The target is an XRE-family transcriptional regulator from Alphaproteobacteria: MSGRGRLAWNLRLLRGARGLSQETLAVDAGVAAPYLSGIERGVRNPTVDVLDRLAGALGVEIDALLRAPDADDTPPMPLRAGRKPGRPRTPKAGYTG

The starting binder is an antibody Fv: VH: QVQLVQSGAEVKKPGASVKVSCKASGYNSTLKNINWVRQAPGQGLEWMGWINFYNGSADYAQKVQGRVTMTADTSTSTAYMDLRSLRSDDTAVYYCARGYFSSRDFGMDVWGQGTTVTVSS VL: DIVMTQTPLSLSVTPGQPASISCKSSQSFVFGNAKLFFYWYLQKPGQPPQLLIYEASKRASGVPDRFSGSGSGTDFTLKISRVEAEDVGIYYCMQLAQLSYTFGQGTKVEIK

In silico complex, binder last:
């Protein structure tokens, strides 16, 4: 599986596990939603800095984005909806430094 | 080796608030996230929520939604959980735990020692 | 809401004998990847929980090979091939689904 294939697989997997829409993850990672969609379709080659932002937004280490799937892993299915109602996001904390 | 060290035990009355701290220390102590899990006396584990250190965003369990605030201070590698409007059924040991999603980083692989919070009138 | 149901809730085992713990999810996980976000923890007396199994079947670092996990979909099993005195405690399954972690109610394992 290519690097773009692994990235597409792991982003769909991890985003789905967190219940995030592509649009929400794109906002959190500071990328355009069509660009994230292209990454998840395997048709974009993002920079390492974009991978750092995606990993950060998902709360994972960057190596999680490039993990090779096990031979028996089921491909992730797309998540149709974002967060369920009633789980408001906490405003981003201000950082000093 | 990473360790999570939590603040000390608290005794509170109903209606008060409690703030528990969780500080990462030791070798390789940079945090990406912290989960909070509580355990009432004689009961099982209950996930309360988590805080993302990258952007300060948090997700909370429905049962505590509206009463809890989780924050992070990246400069001190410290997470905080502030639980308000305490009730007697909030009496529990509160754990912080580091979580990862990769082949080498597992669920909640490093846990704090726990902080006992007792809510009684 | 997802409920994780463990059976049995309590287990008393002769040392050296096998033990088996079942964990069932009330709903199938959205992505068909339920095993990838499925975990087992052991809480020894007086200690915080410790991770035993991740991805349903993979042992965490330092976990003896007498522990094995299996399952997919809604049904998962933890097996201990030969129970030792140090294995005493409460075993919890856990799954990440739809923005939250859900624990089973726990299985207490004791030595006869």
């Amino acid at each position: 599986m290519s690097g773009r294939g692994r990235l597409a697989w792991n982003l769909r997997l991890l985003r789905g596990a967190r219940g995030l829409s592509q649009e929400t993850l794109a906002v959190d990672a500071g990328v355009a939603a069509p660009y994230l969609s292209g990454i998840e379709r395997g048709v974009r080659n993002p920079t390492v800095d974009v991978l750092d932002r995606l990993a950060g937004a998902l709360g994972v280490e960057i190596d999680a984005l490039l993990r090779a799937p096990d031979a028996d892993d089921t491909p992730p299915m797309p998540l149709r909806a974002g967060r369920k109602p009633g789980r408001p996001r906490t405003p981003k904390a201000g950082y000093t430094g | 080796q990473v360790q999570l060290v939590q603040s000390g035990a608290e005794v509170k009355k109903p209606g008060a608030s409690v703030k528990v701290s969780c500080k990462a220390s030791g070798y390789n102590s940079t945090l990406k996230n912290i989960n909070w899990v509580r355990q009432a006396p004689g009961q099982g584990l209950e996930w309360m929520g988590w805080i993302n250190f990258y952007n300060g965003s948090a997700d909370y369990a429905q049962k505590v939604q509206g009463r809890v605030t989780m924050t992070a201070d990246t400069s001190t590698s410290t997470a905080y959980m502030d639980l308000r409007s305490l009730r007697s059924d909030d009496t529990a040991v509160y754990y912080c735990a580091r979580g990862y999603f990769s082949s080498r980083d597992f669920g909640m692989d490093v846990w704090g020692q726990g902080t006992t919070v007792t809510v009684s009138s | 809401d997802i409920v994780m149901t463990q059976t049995p809730l309590s287990l008393s085992v002769t040392p050296g004998q096998p033990a088996s713990i079942s964990c069932k999810s009330s709903q199938s996980f959205v992505f068909g990847n339920a095993k990838l976000f499925f975990y087992w923890y052991l809480q020894k007396p007086g200690q915080p929980p410790q991770l035993l199994i991740y991805e349903a079947s993979k042992r965490a670092s330092g976990v003896p090979d007498r522990f094995s996990g299996s399952g997919s979909g809604t049904d998962f099993t933890l097996k201990i091939s030969r129970v030792e005195a140090e294995d005493v405690g409460i075993y919890y399954c856990m799954q990440l689904a739809q923005l939250s972690y859900t624990f089973g109610q726990g299985t207490k394992v004791e030595i006869k």

The site includes a target helix bearing Leu13, Leu14, Ala17 and Arg18, a helix-to-loop stretch from Gly56 to Glu61, and a largely acidic loop from Arg67 to Met77. Numbering is sequential along each chain, and antibody residues are marked heavy-chain or light-chain. All structures and outcomes here are computed, not measured.

Step 1 combines heavy-chain F101L and D105L with light-chain L99T. The original phenylalanine grazes target Val60 and Ala64, the aspartate has no steady partner, and the leucine lies against Arg18 and Gly19. Predicted binding is stronger, and this variant becomes the current lead. The threonine keeps Arg18, but neither new leucine makes a lasting contact, leaving the gain unexplained.

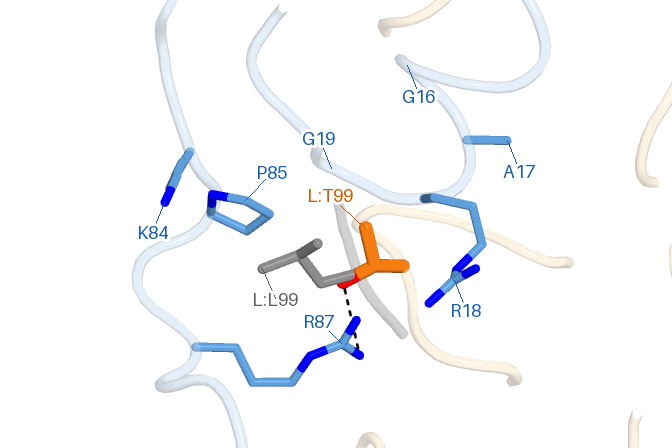
Light-chain L99T near target Arg18 and Gly19, with the old side chain gray, the new one orange and the target blue. Each close-up shows one of several predicted models, with close polar atoms joined by dashes; the discussion ignores those that don't recur across predictions.

Step 2 makes heavy-chain S57K and light-chain Q98K, replacing a serine that brushes target Arg89 and a glutamine without stable contacts. The pair comes out ahead in the prediction and is kept. The pose shifts, and heavy-chain Lys57 forms a salt bridge with target Asp28. This charge pairing is a plausible cause, though it is not tested alone.

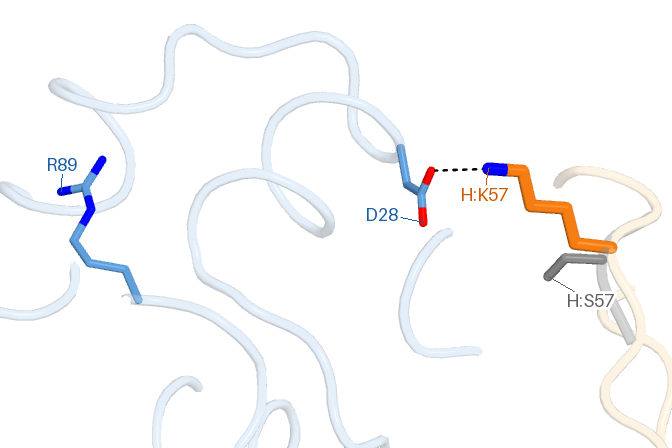
Heavy-chain S57K with target Asp28 and Arg89.

Step 3 tries heavy-chain N55V and light-chain S28L. The asparagine skims target Asp28 and Ala57, while the serine holds nothing. Predicted binding is about the same, so the current lead stays. The valine rests more fully on both residues, to no evident benefit.

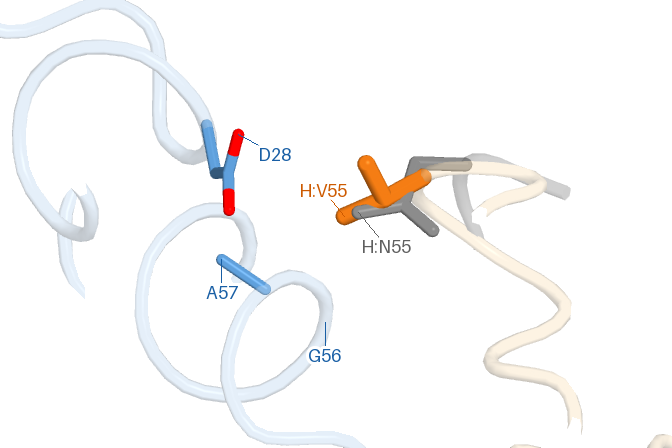
Heavy-chain N55V with target Asp28, Gly56 and Ala57.

Step 4 joins heavy-chain Y54W to light-chain G32R and L36I. The tyrosine covers target Arg53, Gly56 and Ala57, the glycine backbone hydrogen-bonds to Thr74, and the leucine meets Leu13. The variant draws level in the prediction and is set aside. In a shifted pose, tryptophan adds Asp28, arginine runs along Thr74 to Met77, and isoleucine keeps Leu13. Touching more of the target need not help.

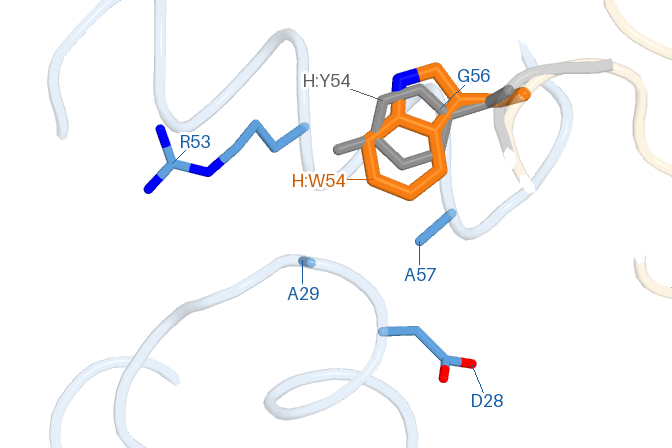
Heavy-chain Y54W with target Asp28, Arg53, Gly56 and Ala57.

Step 5 introduces heavy-chain K32D with light-chain F29M and E55S. The lysine lies against target Glu61, the phenylalanine has no regular partner, and the glutamate sits near the like-charged Asp70. Predicted binding is far weaker, and the substitutions are dropped. No reliable pose emerges, so repulsion between the new aspartate and Glu61 is only a possible explanation.

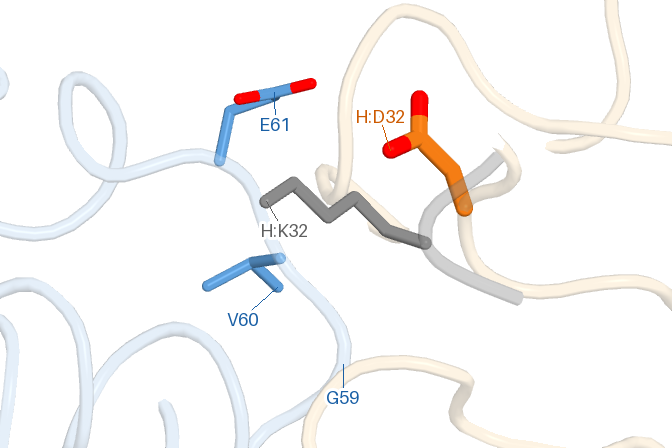
Heavy-chain K32D, overlaid on the earlier pose, with target Gly59, Val60 and Glu61.

Step 6 restores two starting residues through heavy-chain L101F and light-chain T99L. The leucine contacts target Glu61, and the threonine contacts Arg18. The result comes out ahead in the prediction and becomes the current lead. As the pose adjusts, heavy-chain Phe101 rests on target Val60 and pairs backbones with Glu61, while the backbone of heavy-chain Ser103 hydrogen-bonds to target Asp63. Light-chain Leu99 keeps Arg18. A better-seated heavy-chain loop probably helps, and the result suggests that D105L was the useful part of step 1.

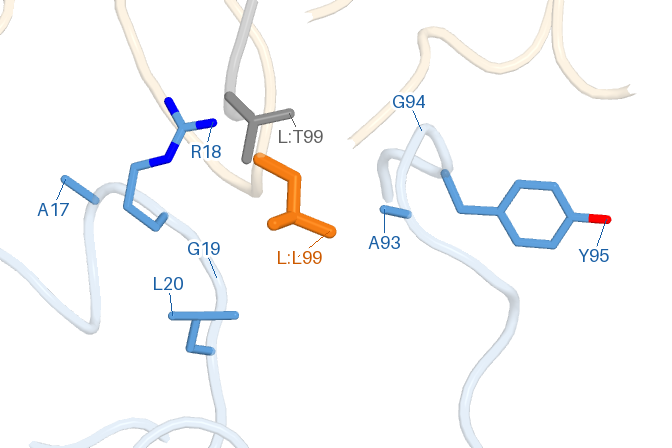
Light-chain T99L with target Ala17, Arg18 and Gly19.

Step 7 swaps neighbors with light-chain L36F and F37L. The leucine touches target Leu13 and Asp73, and the phenylalanine spans Leu13, Leu14 and Ala17. Predicted binding hardly changes, and the swap is not kept. Light-chain Leu37 holds only Leu13, but the new phenylalanine reaches target Trp9, Arg67 and Asp73, perhaps compensating.

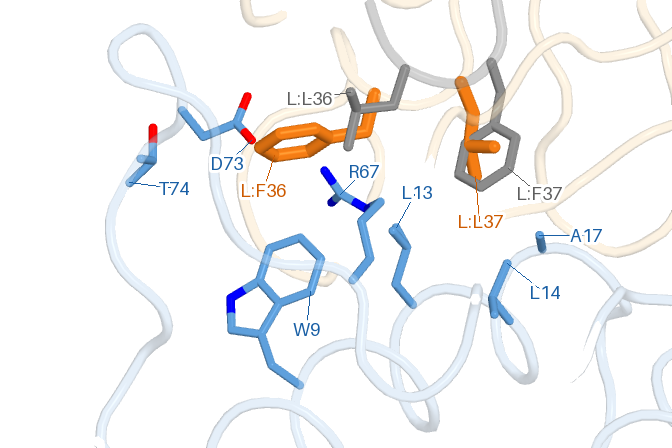
Light-chain L36F and F37L with target Trp9, Leu13, Leu14, Ala17, Arg67 and Asp73.

Step 8 pairs light-chain F37L with K58S, replacing the same phenylalanine and a lysine that bridges to target Asp70. This variant falls far behind in the prediction and is discarded. The pose moves, the leucine retains only Ala17, and the serine loses the bridge. Since step 7 tolerates F37L, the cost may come from the lost charge, from reduced packing without a compensating neighbor, or from both.

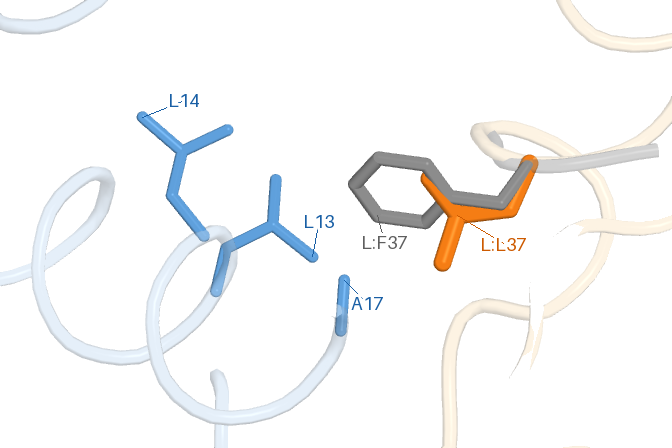
Light-chain F37L with target Leu13, Leu14 and Ala17.

Step 9 makes light-chain L96M, K98Q and L99I. The leucines rest on target Ala17 and Arg18 respectively, and the lysine grazes both. Predicted binding is stronger, and all three substitutions enter the current lead. The new residues touch the target only lightly, but the pose shifts: light-chain Tyr101 hydrogen-bonds to the Ala17 backbone, light-chain Leu36 reaches target Arg67, and heavy-chain Lys32 meets target Val60. The benefit may therefore be indirect.

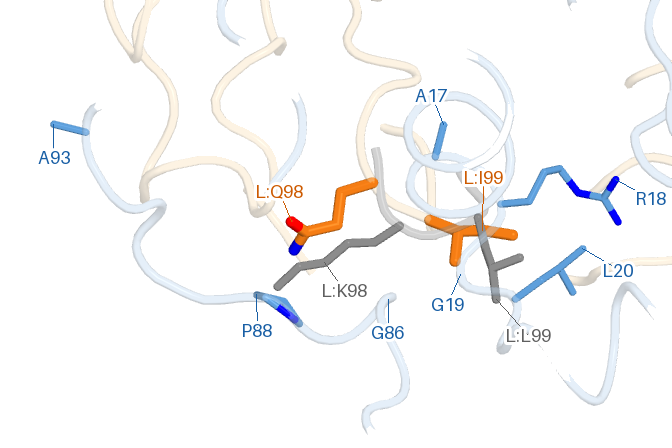
Light-chain L99I and K98Q with target Ala17, Arg18 and Gly19.

Step 10 combines heavy-chain S103E with light-chain K35G and L36N. The serine backbone bonds to target Asp63, the lysine bridges to Asp72, and the leucine contacts Leu13, Arg67 and Asp73. The prediction is essentially a tie, so the current lead stands. The Asp63 bond and Asp72 bridge disappear, possibly offset by a hydrogen bond from the asparagine to Asp73.

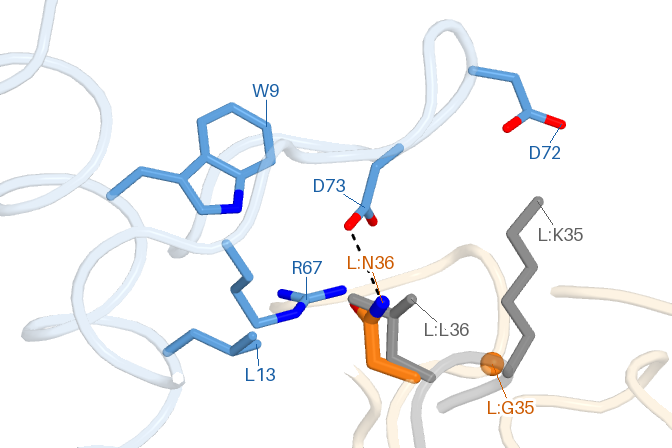
Light-chain L36N and K35G with target Leu13, Arg67, Asp72 and Asp73.

Step 11 tries heavy-chain K32L and N52W with light-chain S28W. The lysine lies along target Gly59 to Glu61, the asparagine hydrogen-bonds to the Gly56 and Ala57 backbone, and the serine is unengaged. Predicted binding is weaker, and none is kept. In an altered pose, leucine preserves the lysine's contacts, light-chain Trp28 finds target Pro88, and heavy-chain Trp52 leans on target Arg18. Trading a small amide's backbone bonds for bulk is the likeliest cost.

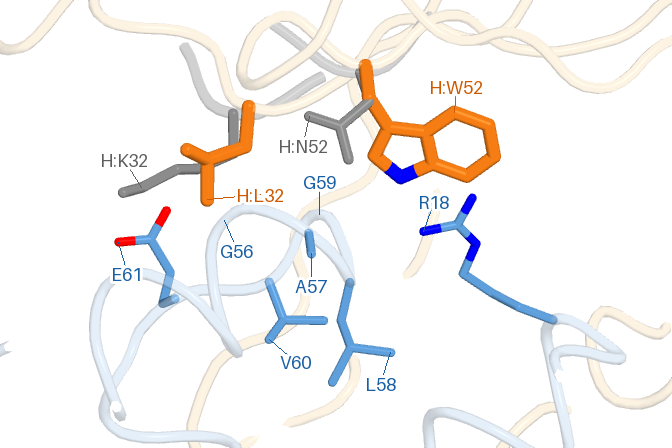
Heavy-chain N52W and K32L with target Arg18 and Gly56 to Glu61.

Step 12 brings heavy-chain Y54M and S102K together with light-chain F29Y. The tyrosine covers target Gly56 and Ala57, the serine meets Glu61, and the phenylalanine lacks a steady contact. The variant comes out far behind in the prediction and is dropped. Methionine keeps only Gly56, and neither of the other new residues engages. The pose shifts, and heavy-chain Phe101 and Ser103 lose their hold on target Val60, Glu61 and Asp63. Unseating this loop probably outweighs its new contacts with Leu13 and Leu14.

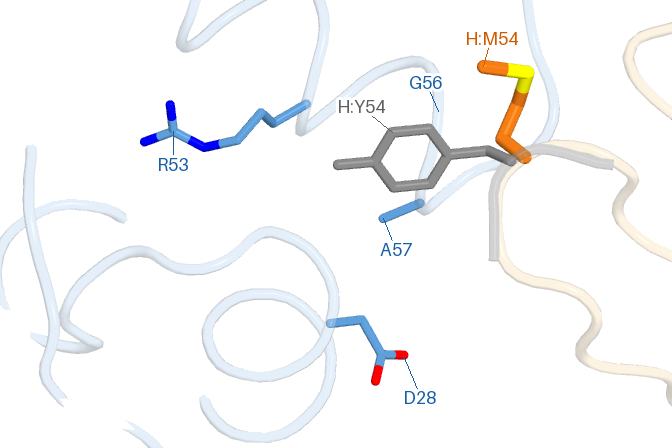
Heavy-chain Y54M with target Gly56 and Ala57.

Step 13 makes light-chain G32S, K35Y and I99L. The glycine brushes target Thr74, the lysine pairs with Asp72, and the isoleucine skims Ala17 and Arg18. With predicted binding about equal, the current lead remains. In the shifted pose, serine grazes Met77 and Leu79, and leucine behaves like isoleucine. The tyrosine hydrogen-bonds to Asp73, which may make up for the salt bridge.

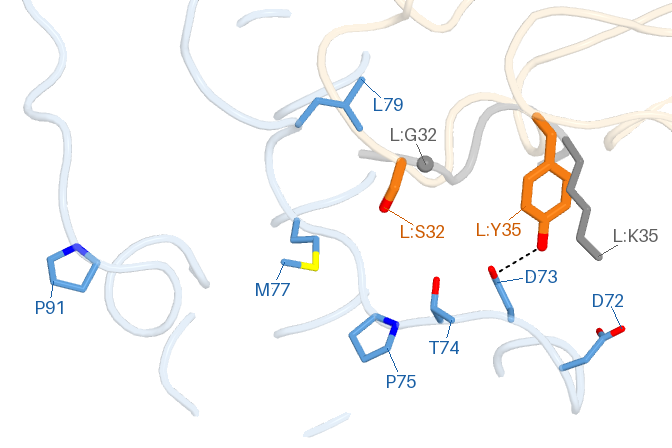
Light-chain G32S and K35Y with target Asp72, Asp73, Thr74, Met77 and Leu79.

Step 14 tests light-chain V30Q and F37V. The valine just reaches target Met77, while the phenylalanine covers Leu13, Leu14 and Ala17. Predicted binding is much weaker, and the pair is rejected. The pose changes, and neither replacement holds the target. Valine is probably too short to reach the hydrophobic helix face, though V30Q may contribute.

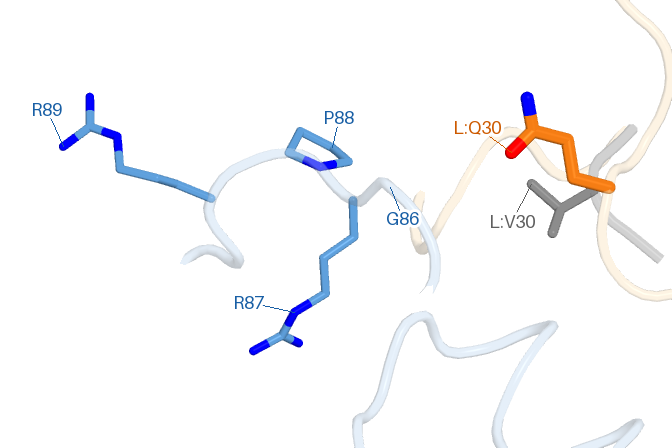
Light-chain V30Q with target Gly86 to Arg89.

Step 15 introduces light-chain V30D, K58R and Q98Y. The valine and glutamine lightly touch target Met77 and Ala17 respectively, and the lysine bridges to Asp70 near Arg67. The variant runs level in the prediction and is not adopted. Aspartate still grazes Met77, tyrosine meets Gly86, and arginine preserves the bridge, suggesting that either positive side chain serves.

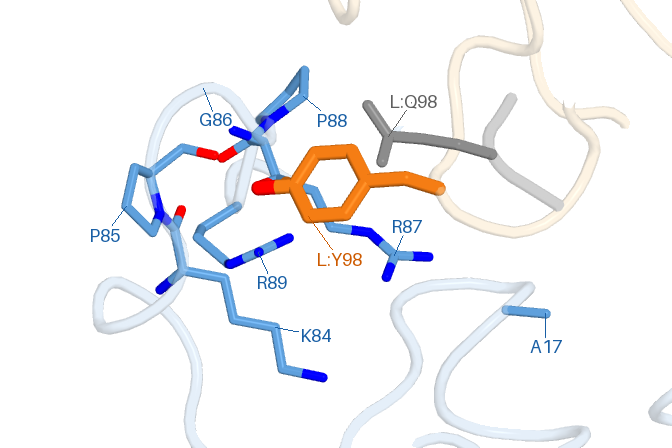
Light-chain Q98Y with target Ala17 and Gly86.

Step 16 makes heavy-chain D59G, S103G and L105Y. The aspartate pairs with target Arg18, the serine backbone bonds to Asp63, and the leucine lies against Arg67. Predicted binding is little changed, leaving the current lead in place. The Arg18 bridge goes, while the Asp63 bond, which needs no side chain, survives. Tyrosine contacts Leu14, Ala64 and Arg67 and hydrogen-bonds to Asn10 and the Ala64 backbone, so gains and losses may cancel.

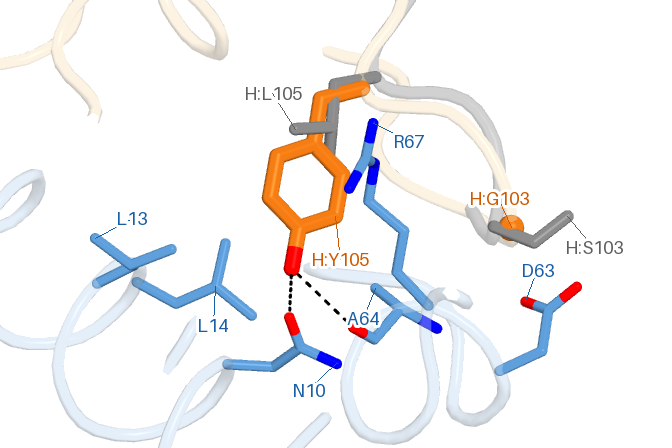
Heavy-chain L105Y and S103G with target Asn10, Leu14, Asp63, Ala64 and Arg67.

Step 17 combines light-chain F29L, V30L and K35Y. The phenylalanine has no lasting partner, the valine brushes target Met77, and the lysine bridges to Asp72. The prediction shows no clear difference, and the current lead stays. None of the replacements makes steady contact, again suggesting that the Asp72 bridge is dispensable.

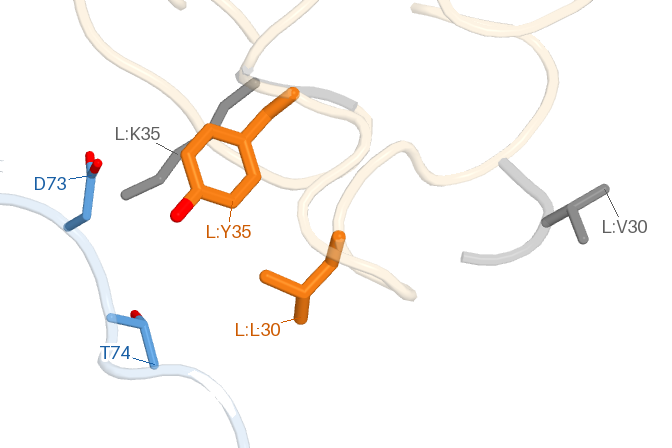
Light-chain V30L and K35Y with target Asp73 and Thr74, the earlier binder overlaid on the new pose.

The best design comes from step 9 and is far ahead of the start in the prediction. It carries heavy-chain S57K and D105L with light-chain L96M and L99I: VH: QVQLVQSGAEVKKPGASVKVSCKASGYNSTLKNINWVRQAPGQGLEWMGWINFYNGKADYAQKVQGRVTMTADTSTSTAYMDLRSLRSDDTAVYYCARGYFSSRLFGMDVWGQGTTVTVSS VL: DIVMTQTPLSLSVTPGQPASISCKSSQSFVFGNAKLFFYWYLQKPGQPPQLLIYEASKRASGVPDRFSGSGSGTDFTLKISRVEAEDVGIYYCMQMAQISYTFGQGTKVEIK

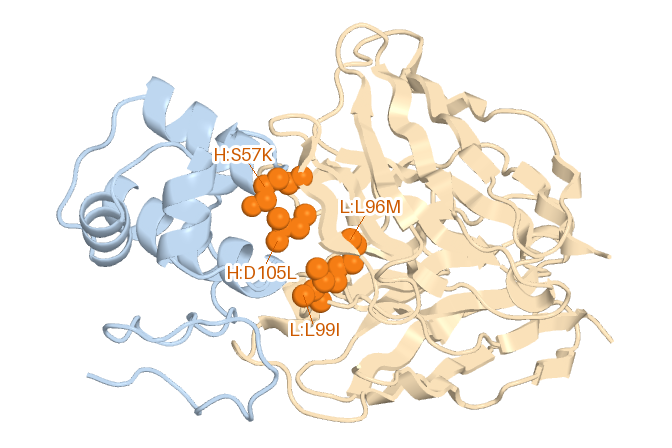
The final complex, with the target pale blue, the binder pale orange and side chains that differ from the start as orange spheres.

Because substitutions come in groups, each position's role is an inference. The predictions favor a large hydrophobic side chain, light-chain Phe37, over target Leu13, Leu14 and Ala17. Along target Gly56 to Asp63, they favor a small hydrogen-bonding amide at heavy-chain 52, aromatics at heavy-chain 54 and 101, and a loop whose backbone can bond to Glu61 and Asp63. They also favor positive charges at heavy-chain 57 and light-chain 58, facing target Asp28 and Asp70, and leucine or tyrosine at heavy-chain 105 beside target Arg67.

Light-chain 35 and 36 tolerate varied side chains. The predictions argue against an acid at heavy-chain 32, bulk at heavy-chain 52, changes that unseat heavy-chain 101 to 103, and shrinking light-chain Phe37 without making up its packing.